The target is a bacterial carbamoyl-phosphate synthase (glutamine-hydrolyzing).

Target sequence: MPDFPIFGICLGHQMITHALGGKTFKLKFGHRGGNQPVKNIETGKVSITAQNHGFAADPQSLEKAGAVVTEINLNDNTVEGLRHKELPIFSVQYHPEAAPGPNDADPLFLDFYRLIEKRKAGKI

Starting minibinder: GDAAFMAEALARLRRLARHLRRKGMPDRARVFLLRRLREMAAELIDDPALRREFRRRGRAIINQ

This is the structural model for those sequences.
């Protein structure tokens, strides 16, 4: 499997969703805490993950964008991971358990996203 | 305004394009993602002439 995902971790996952043409929606309660159970649909493996976010990717919009949902939150069946059907693009909403602390592994994507958000907010 | 935002967006697009190429991302995937990011920024440029210029410069960055 390729080791160079275009992947978002946490906020980057949401940026990848939008870049593919997908949508996000607001979670009623959010996912906040270190005990969020996530299932990889393709392997069946369940991992306990740490999360702190209020939005999730809309699965129908991802399907229209050519993506496959690869991971779901077992508490509410929301999207936790995706891949693109044809391109080596992957992302996960949670922080991988093996990584130390919050790690926005895609700082260049985050930098781009922050510019977009400043513009939307009228700050530039 | 539009011109300042355009300059900042192009700079970031260029840095990202170089980064993805260094990581060895296949051209098809790199071009697809960068085009999507270009359009996210283009939609926030109000002046149609500057938006066209932004798209033109962005295309050059993406294809280099």
């Amino acid at each position: 499997m390729p080791d160079f995902p275009i992947f978002g971790i946490c906020l980057g996952h949401q940026m990848i969703t939008h870049a593919l043409g997908g949508k996000t929606f607001k979670l009623k309660f959010g996912h906040r805490g270190g005990n969020q159970p996530v299932k990889n649909i393709e392997t069946g493996k369940v991992s306990i993950t740490a999360q702190n976010h209020g939005f999730a990717a809309d699965p129908q919009s991802l399907e229209k964008a050519g993506a496959v949902v690869t991971e779901i939150n077992l508490n509410d069946n929301t999207v936790e991971g995706l891949r693109h059907k044809e391109l080596p693009i992957f992302s996960v909403q949670y922080h991988p358990e093996a990584a130390p602390g919050p790690n926005d592994a895609d700082p260049l994507f985050l930098d781009f996203y922050r510019l977009i958000e400043k513009r939307k907010a009228g700050k530039i | 305004g539009d011109a300042a935002f355009m300059a900042e967006a192009l700079a970031r697009l260029r840095r990202l394009a170089r980064h993805l190429r260094r990581k060895g991302m296949p051209d098809r995937a790199r071009v697809f993602l960068l085009r999507r990011l270009r359009e996210m920024a283009a939609e926030l440029i109000d002046d149609p002439a500057l938006r066209r210029e932004f798209r033109r410069r962005g295309r050059a960055i993406i294809n280099q």

All structures and rankings here are predictions about the interface, untested by experiment.

## Positions 13 and 16

The first mutant has methionine in place of Leu13, which grazes target Phe112, and tyrosine in place of Leu16, which rests on target Leu108 and Phe109. Its rank is essentially unchanged. Methionine meets Phe112 more fully and tyrosine keeps both partners, so this face of the first helix appears to accept other large side chains. Neither is kept.

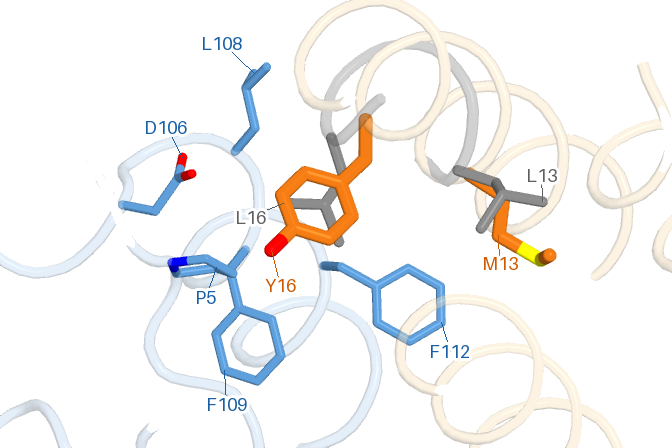
Met13 and Tyr16 (orange) replace leucines (gray) near target Leu108, Phe109 and Phe112 (blue). These views use one predicted model apiece and draw its polar contacts as dashes; only those that persist from model to model count as bonds in the text.

## Positions 1 and 29

Serine in place of Gly1, which brushes target Arg119, accompanies proline in place of Ala29, a second-helix residue against target Leu87 and Pro88. The mutant ranks level with the parent sequence, which stays. Serine adds nothing, and proline trades alanine's partners for a glancing contact with target Pro5.

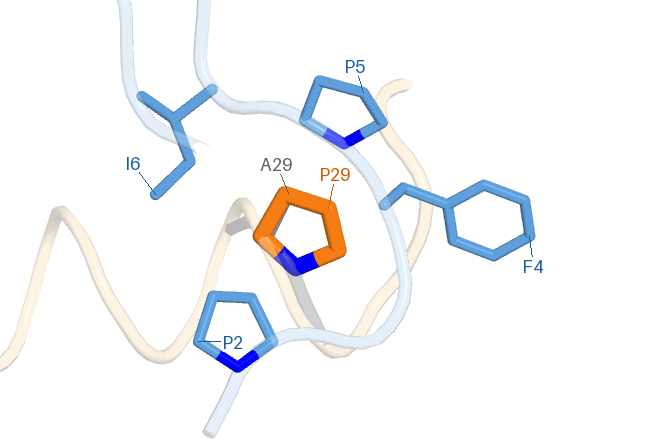
Pro29, overlaid with the earlier alanine, near target Phe4, Pro5 and Ile6.

## Positions 29 and 47

Proline in place of Ala29 now comes with serine in place of Asp47, a loop residue with no lasting target contact. Again the ranking holds, and neither is adopted. Proline retains target Pro88 but loses Leu87, while serine remains outside the interface.

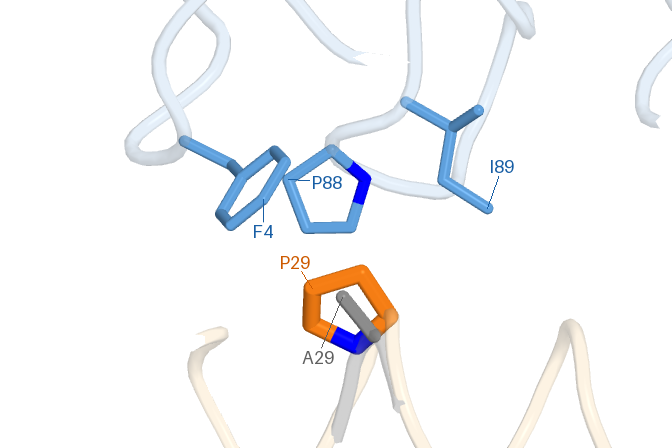
Pro29, overlaid with the earlier alanine, near target Phe4, Pro88 and Ile89.

## Positions 25 and 44

This mutant carries arginine in place of Met25, a loop residue touching target Ile6, and alanine in place of Leu44, which lies against target Ile116, Arg119 and Lys120. It ranks far better and becomes the parent sequence. Arginine only skims target Met1, while alanine preserves the contact and backbone hydrogen bond with Arg119. Binder Phe5 gains target Ile116, and binder Ala29 gains target Ile6 and Ile89. The old side chains may have kept these residues from settling in, but neither substitution can be credited alone.

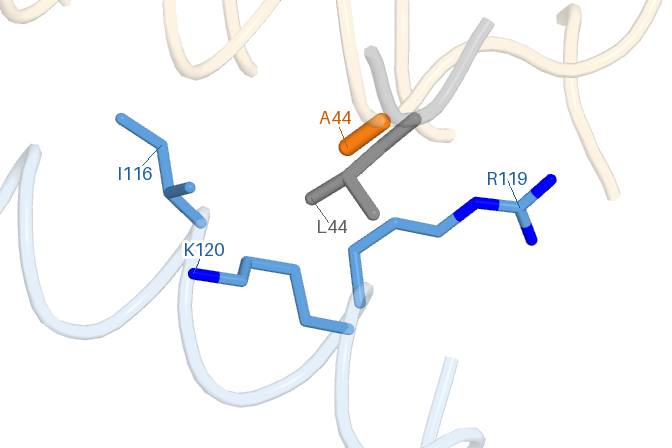
Alanine in place of Leu44, beside target Ile116, Arg119 and Lys120.

## Position 24

Methionine stands in place of Gly24, which lies between the helices without a regular target partner. The result ranks far worse. Methionine brushes target Phe4 and Ile6, but binder Arg30 loses Ile6 and its hydrogen bonds to the target backbone at Phe4 and Pro5. Glycine's flexibility probably permits a turn that positions Arg30.

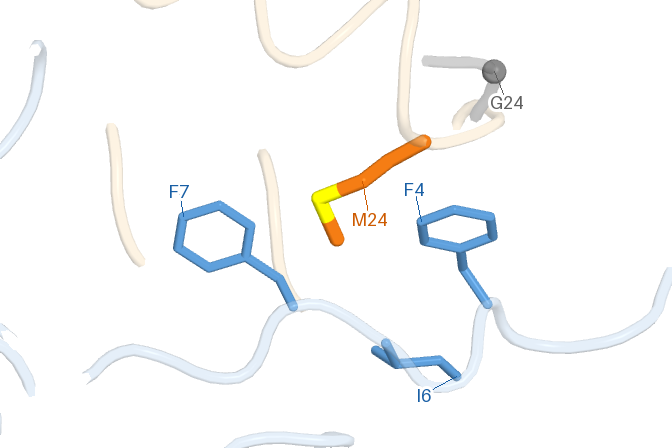
Met24, overlaid with the earlier glycine, near target Phe4, Ile6 and Phe7.

## Positions 28 and 38

Binder Arg28 forms a salt bridge with target Asp3 and touches Leu87, whereas binder Arg38 scarcely reaches target Phe112. With leucine in place of Arg28 and tyrosine in place of Arg38, the mutant ranks far worse. Neither newcomer engages the target, the binder shifts, and its Arg30 again loses those hydrogen bonds. The missing charge pair is a plausible, though not isolated, cause.

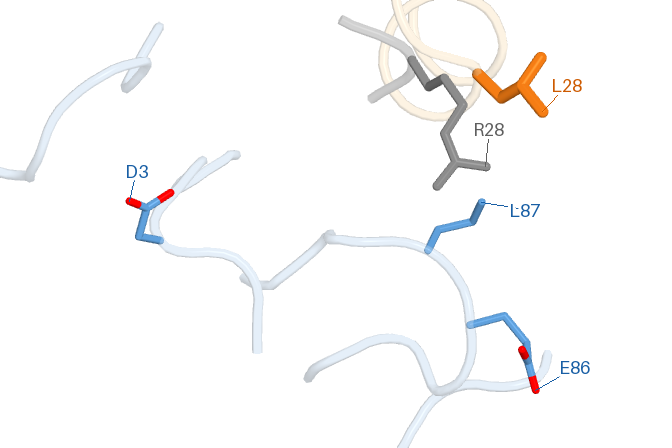
Leucine in place of Arg28, near target Asp3, Glu86 and Leu87.

## Positions 8 and 36

Isoleucine in place of Glu8, which touches target Leu115, joins histidine in place of Arg36, which hydrogen-bonds to the backbone of target Ala19. The pair ranks worse. Both positions keep their contacts, so the cost may lie elsewhere: binder Phe5 loses target Ile116, and binder Arg12 loses target Leu115 and its salt bridge to Asp111.

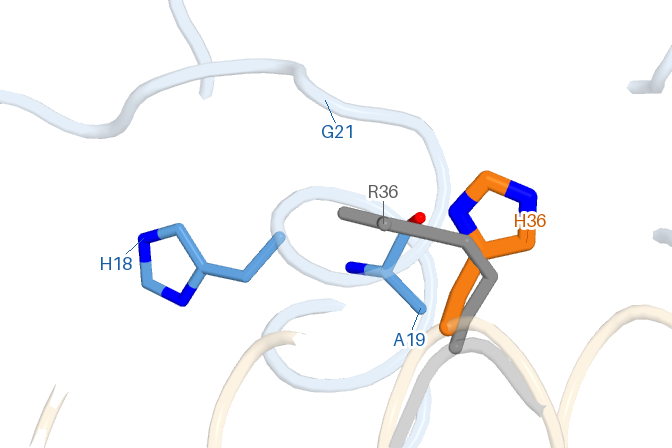
Histidine in place of Arg36, near target His18, Ala19 and Gly21.

## Position 20

Alanine in place of Leu20 shortens a binder side chain that meets target Phe109. The rank hardly moves, and leucine stays. Alanine falls short of the target, but binder Ala9 and Leu16 gain target Phe112, perhaps in compensation.

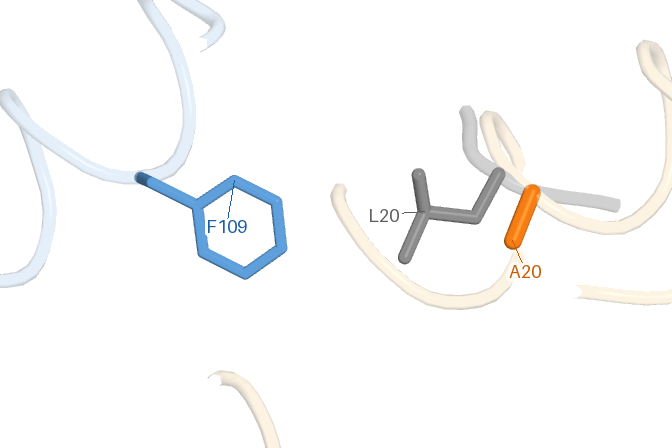
Alanine in place of binder Leu20, near target Phe109.

## Position 29

Proline in place of Ala29 is tested alone, with the alanine now touching target Ile6, Pro88 and Ile89. This mutant ranks better and becomes the parent sequence. Proline keeps those partners and adds target Asp3. Its ring suits the start of a helix and may fill this largely nonpolar patch. Since the earlier proline mutants gave no gain, the benefit may depend on the seating that came with binder Arg25 and Ala44, although those mutants also carried second substitutions.

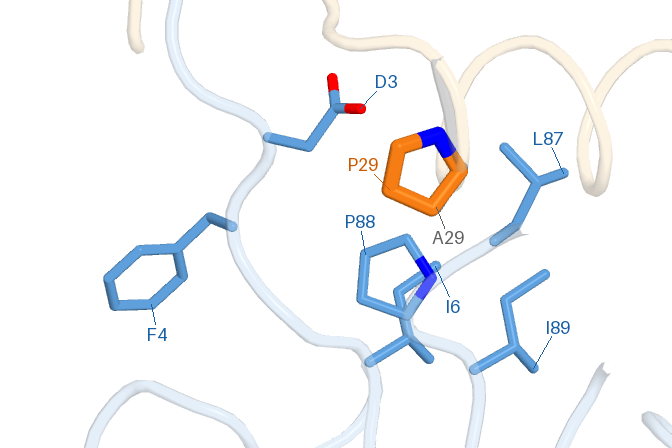
Proline in place of Ala29, among target Asp3, Ile6, Pro88 and Ile89.

## Positions 36 and 41

Histidine in place of Arg36, the partner of target Ala19, is combined with glutamate in place of Ala41, which sits against target Phe112 and Ile116. The mutant ranks far worse, and its placement cannot be reliably predicted. A charge forced against hydrophobic residues is a likely liability, though histidine may contribute.

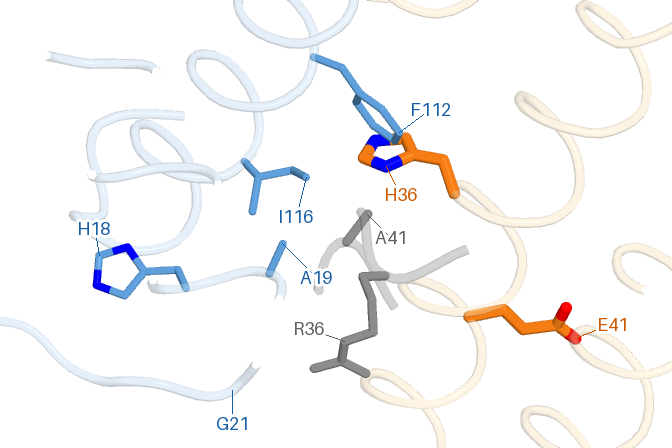
Glu41 and His36, superimposed on the parent's pose, near target Ala19, Phe112 and Ile116.

## Positions 27 and 44

Binder Asp27 hydrogen-bonds to the backbone of target Phe4 but lies against the similarly charged Asp3. Threonine in place of Asp27 comes with leucine in place of Ala44, a neighbor of target Arg119. The ranking is about the same, and neither is retained. Threonine touches Asp3 and Phe4 without the repulsion or the hydrogen bond. Leucine regains target Ile116 and Lys120, while binder Phe5 loses Ile116. The effects may cancel, or position 44 may simply accept either residue.

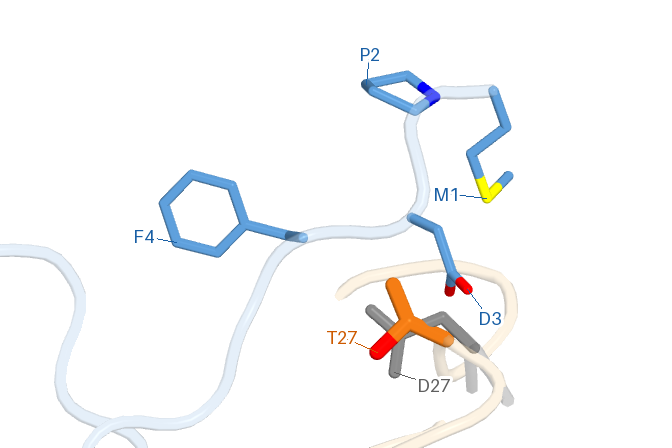
Threonine in place of Asp27, near target Asp3 and Phe4.

## Position 8

Histidine in place of Glu8 alters a neighbor of target Leu115. The mutant ranks alongside the parent sequence, which stands. Histidine holds the same contact, as isoleucine did, suggesting that it needs no particular chemistry.

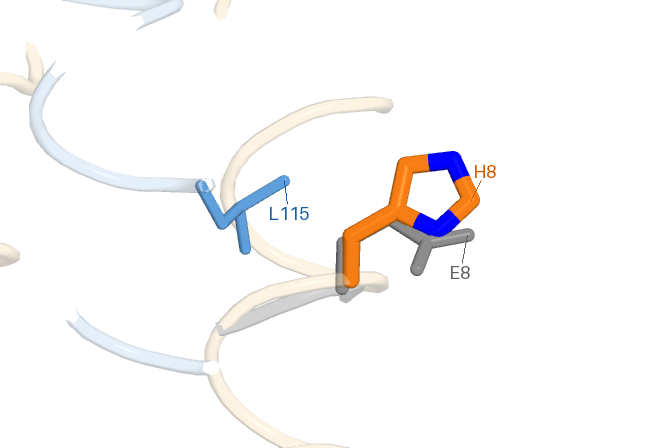
Histidine in place of Glu8, beside target Leu115.

## Position 41

Isoleucine in place of Ala41 enlarges the side chain touching target Phe112 and Ile116. It ranks worse. Those contacts persist, but binder Phe5 loses target Ile116, binder Met40 loses target Ala19, and binder Arg12 loses its salt bridge. The branched side chain probably crowds a closely fitted spot.

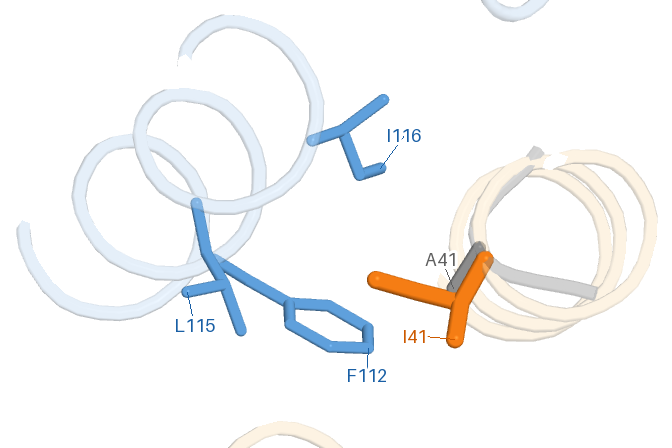
Isoleucine in place of Ala41, near target Phe112, Leu115 and Ile116.

## Positions 25 and 41

Isoleucine in place of Arg25, now free of the target, accompanies tyrosine in place of Ala41, against target Phe112 and Ile116. Together they rank far worse. Isoleucine reaches target Ile6, while tyrosine adds target Leu115 and a hydrogen bond to the Phe112 backbone. Yet the binder moves, and its Arg12 and Leu13 lose Phe112. Crowding again seems likely, although the loop substitution may share the cost.

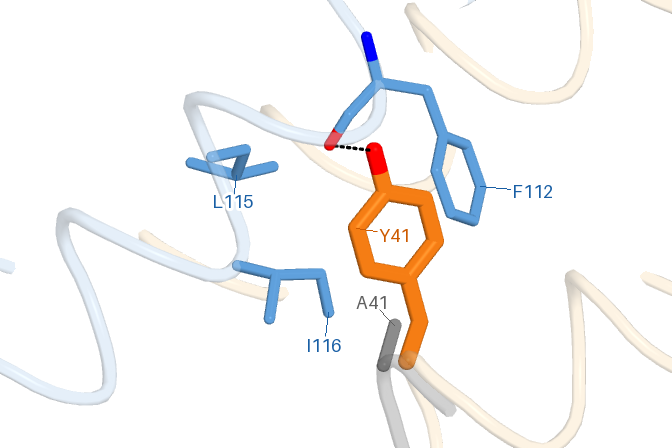
Tyrosine in place of Ala41, near target Phe112, Leu115 and Ile116.

## Positions 27 and 36

Here methionine stands in place of Asp27 and proline in place of Arg36, residues that hydrogen-bond to the target backbone at Phe4 and Ala19, respectively. The mutant ranks far worse and yields no trustworthy binding geometry. Unlike proline at the start of a helix, one in the middle interrupts backbone hydrogen bonding, which may explain part of the loss.

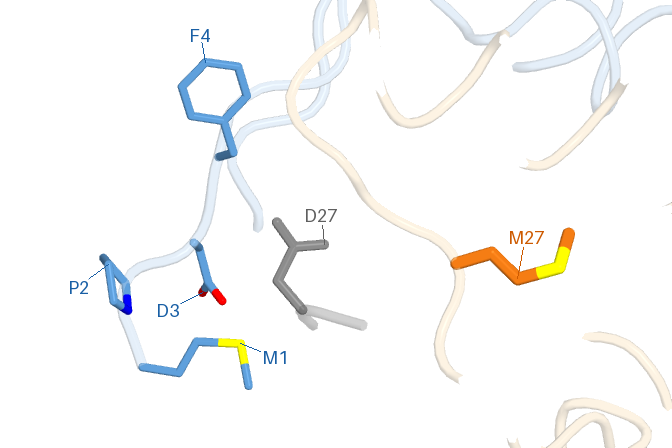
Met27, superimposed on the parent's pose, near target Asp3 and Phe4.

## Positions 19 and 25

Tyrosine in place of His19, which hydrogen-bonds to target Asp106 and touches Leu108, is paired with methionine in place of the unengaged Arg25. This combination ranks far worse. Tyrosine meets target Ala105 and Leu108 without the hydrogen bond, methionine finds target Phe7, and binder Leu20 loses target Phe109. The missing bond, or a loop drawn aside by methionine, could be responsible.

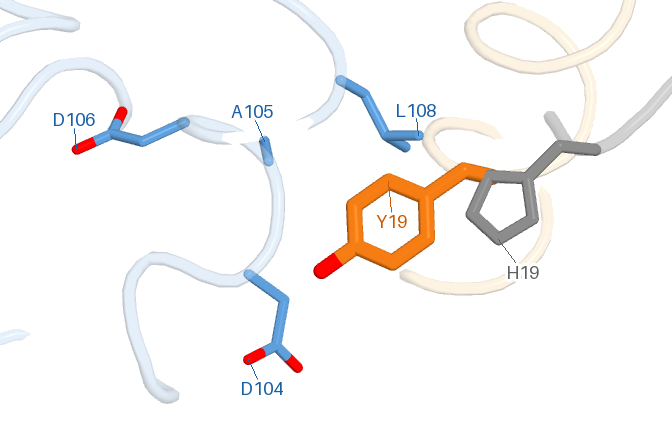
Tyrosine in place of His19, near target Ala105, Asp106 and Leu108.

## Position 9

Leucine in place of Ala9 extends a side chain that only grazes target Phe112 and Leu115. The mutant ranks neither better nor worse and is set aside. Leucine meets both more fully, but binder Phe5 and Leu37 lose target Ile116 and binder Arg12 loses its salt bridge, apparently an even trade.

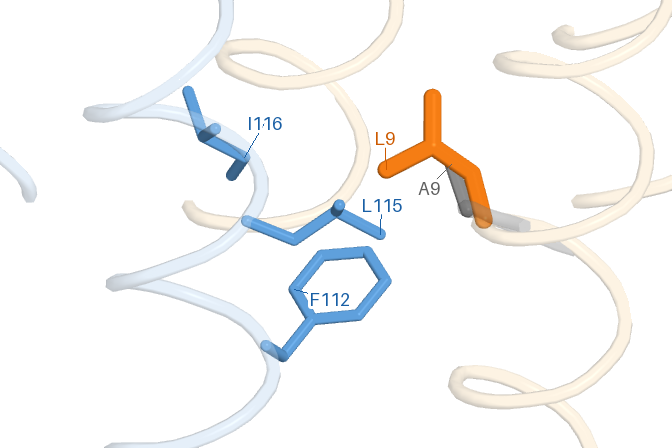
Leucine in place of Ala9, near target Phe112, Leu115 and Ile116.

## The resulting design

The best design carries Arg25, Pro29 and Ala44. It ranks far better than the start, with a confidently predicted interface.

Final sequence: GDAAFMAEALARLRRLARHLRRKGRPDRPRVFLLRRLREMAAEAIDDPALRREFRRRGRAIINQ

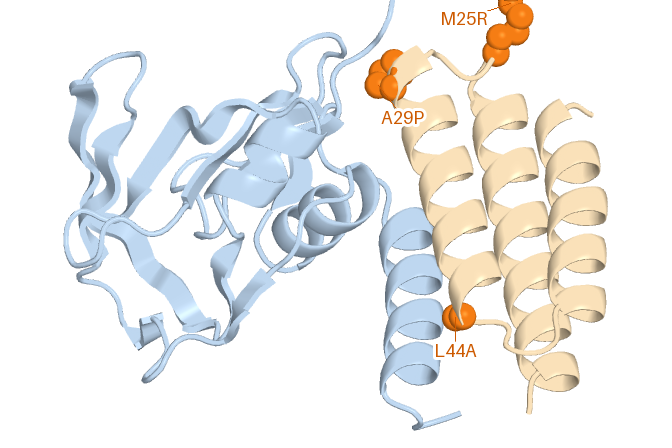
The whole complex, with the target pale blue, the binder pale orange and the substituted side chains as orange spheres.

The predictions favor a hydrophobic binder face, including Phe5, Leu13, Leu16, Leu33, Leu37 and Met40, over target Leu108, Phe109, Phe112, Leu115 and Ile116. Within that face, position 41 does best as a small alanine. Around the binder's loop, they favor glycine at 24 and, alongside Arg25 and Ala44, proline at 29 against target Ile6, Pro88 and Ile89.

Polar binder residues secure the edges in the models: His19 bonds to target Asp106, Arg28 pairs with target Asp3, and Arg30 and Arg36 bond to the target backbone. The predictions disfavor bulk at 41. On the weaker evidence of paired substitutions, they also disfavor charge at 41, hydrophobic residues at 25, proline in mid-helix and replacement of His19, Arg28 or Arg36. Extra contacts from a larger side chain bring little predicted benefit when they displace those of other residues.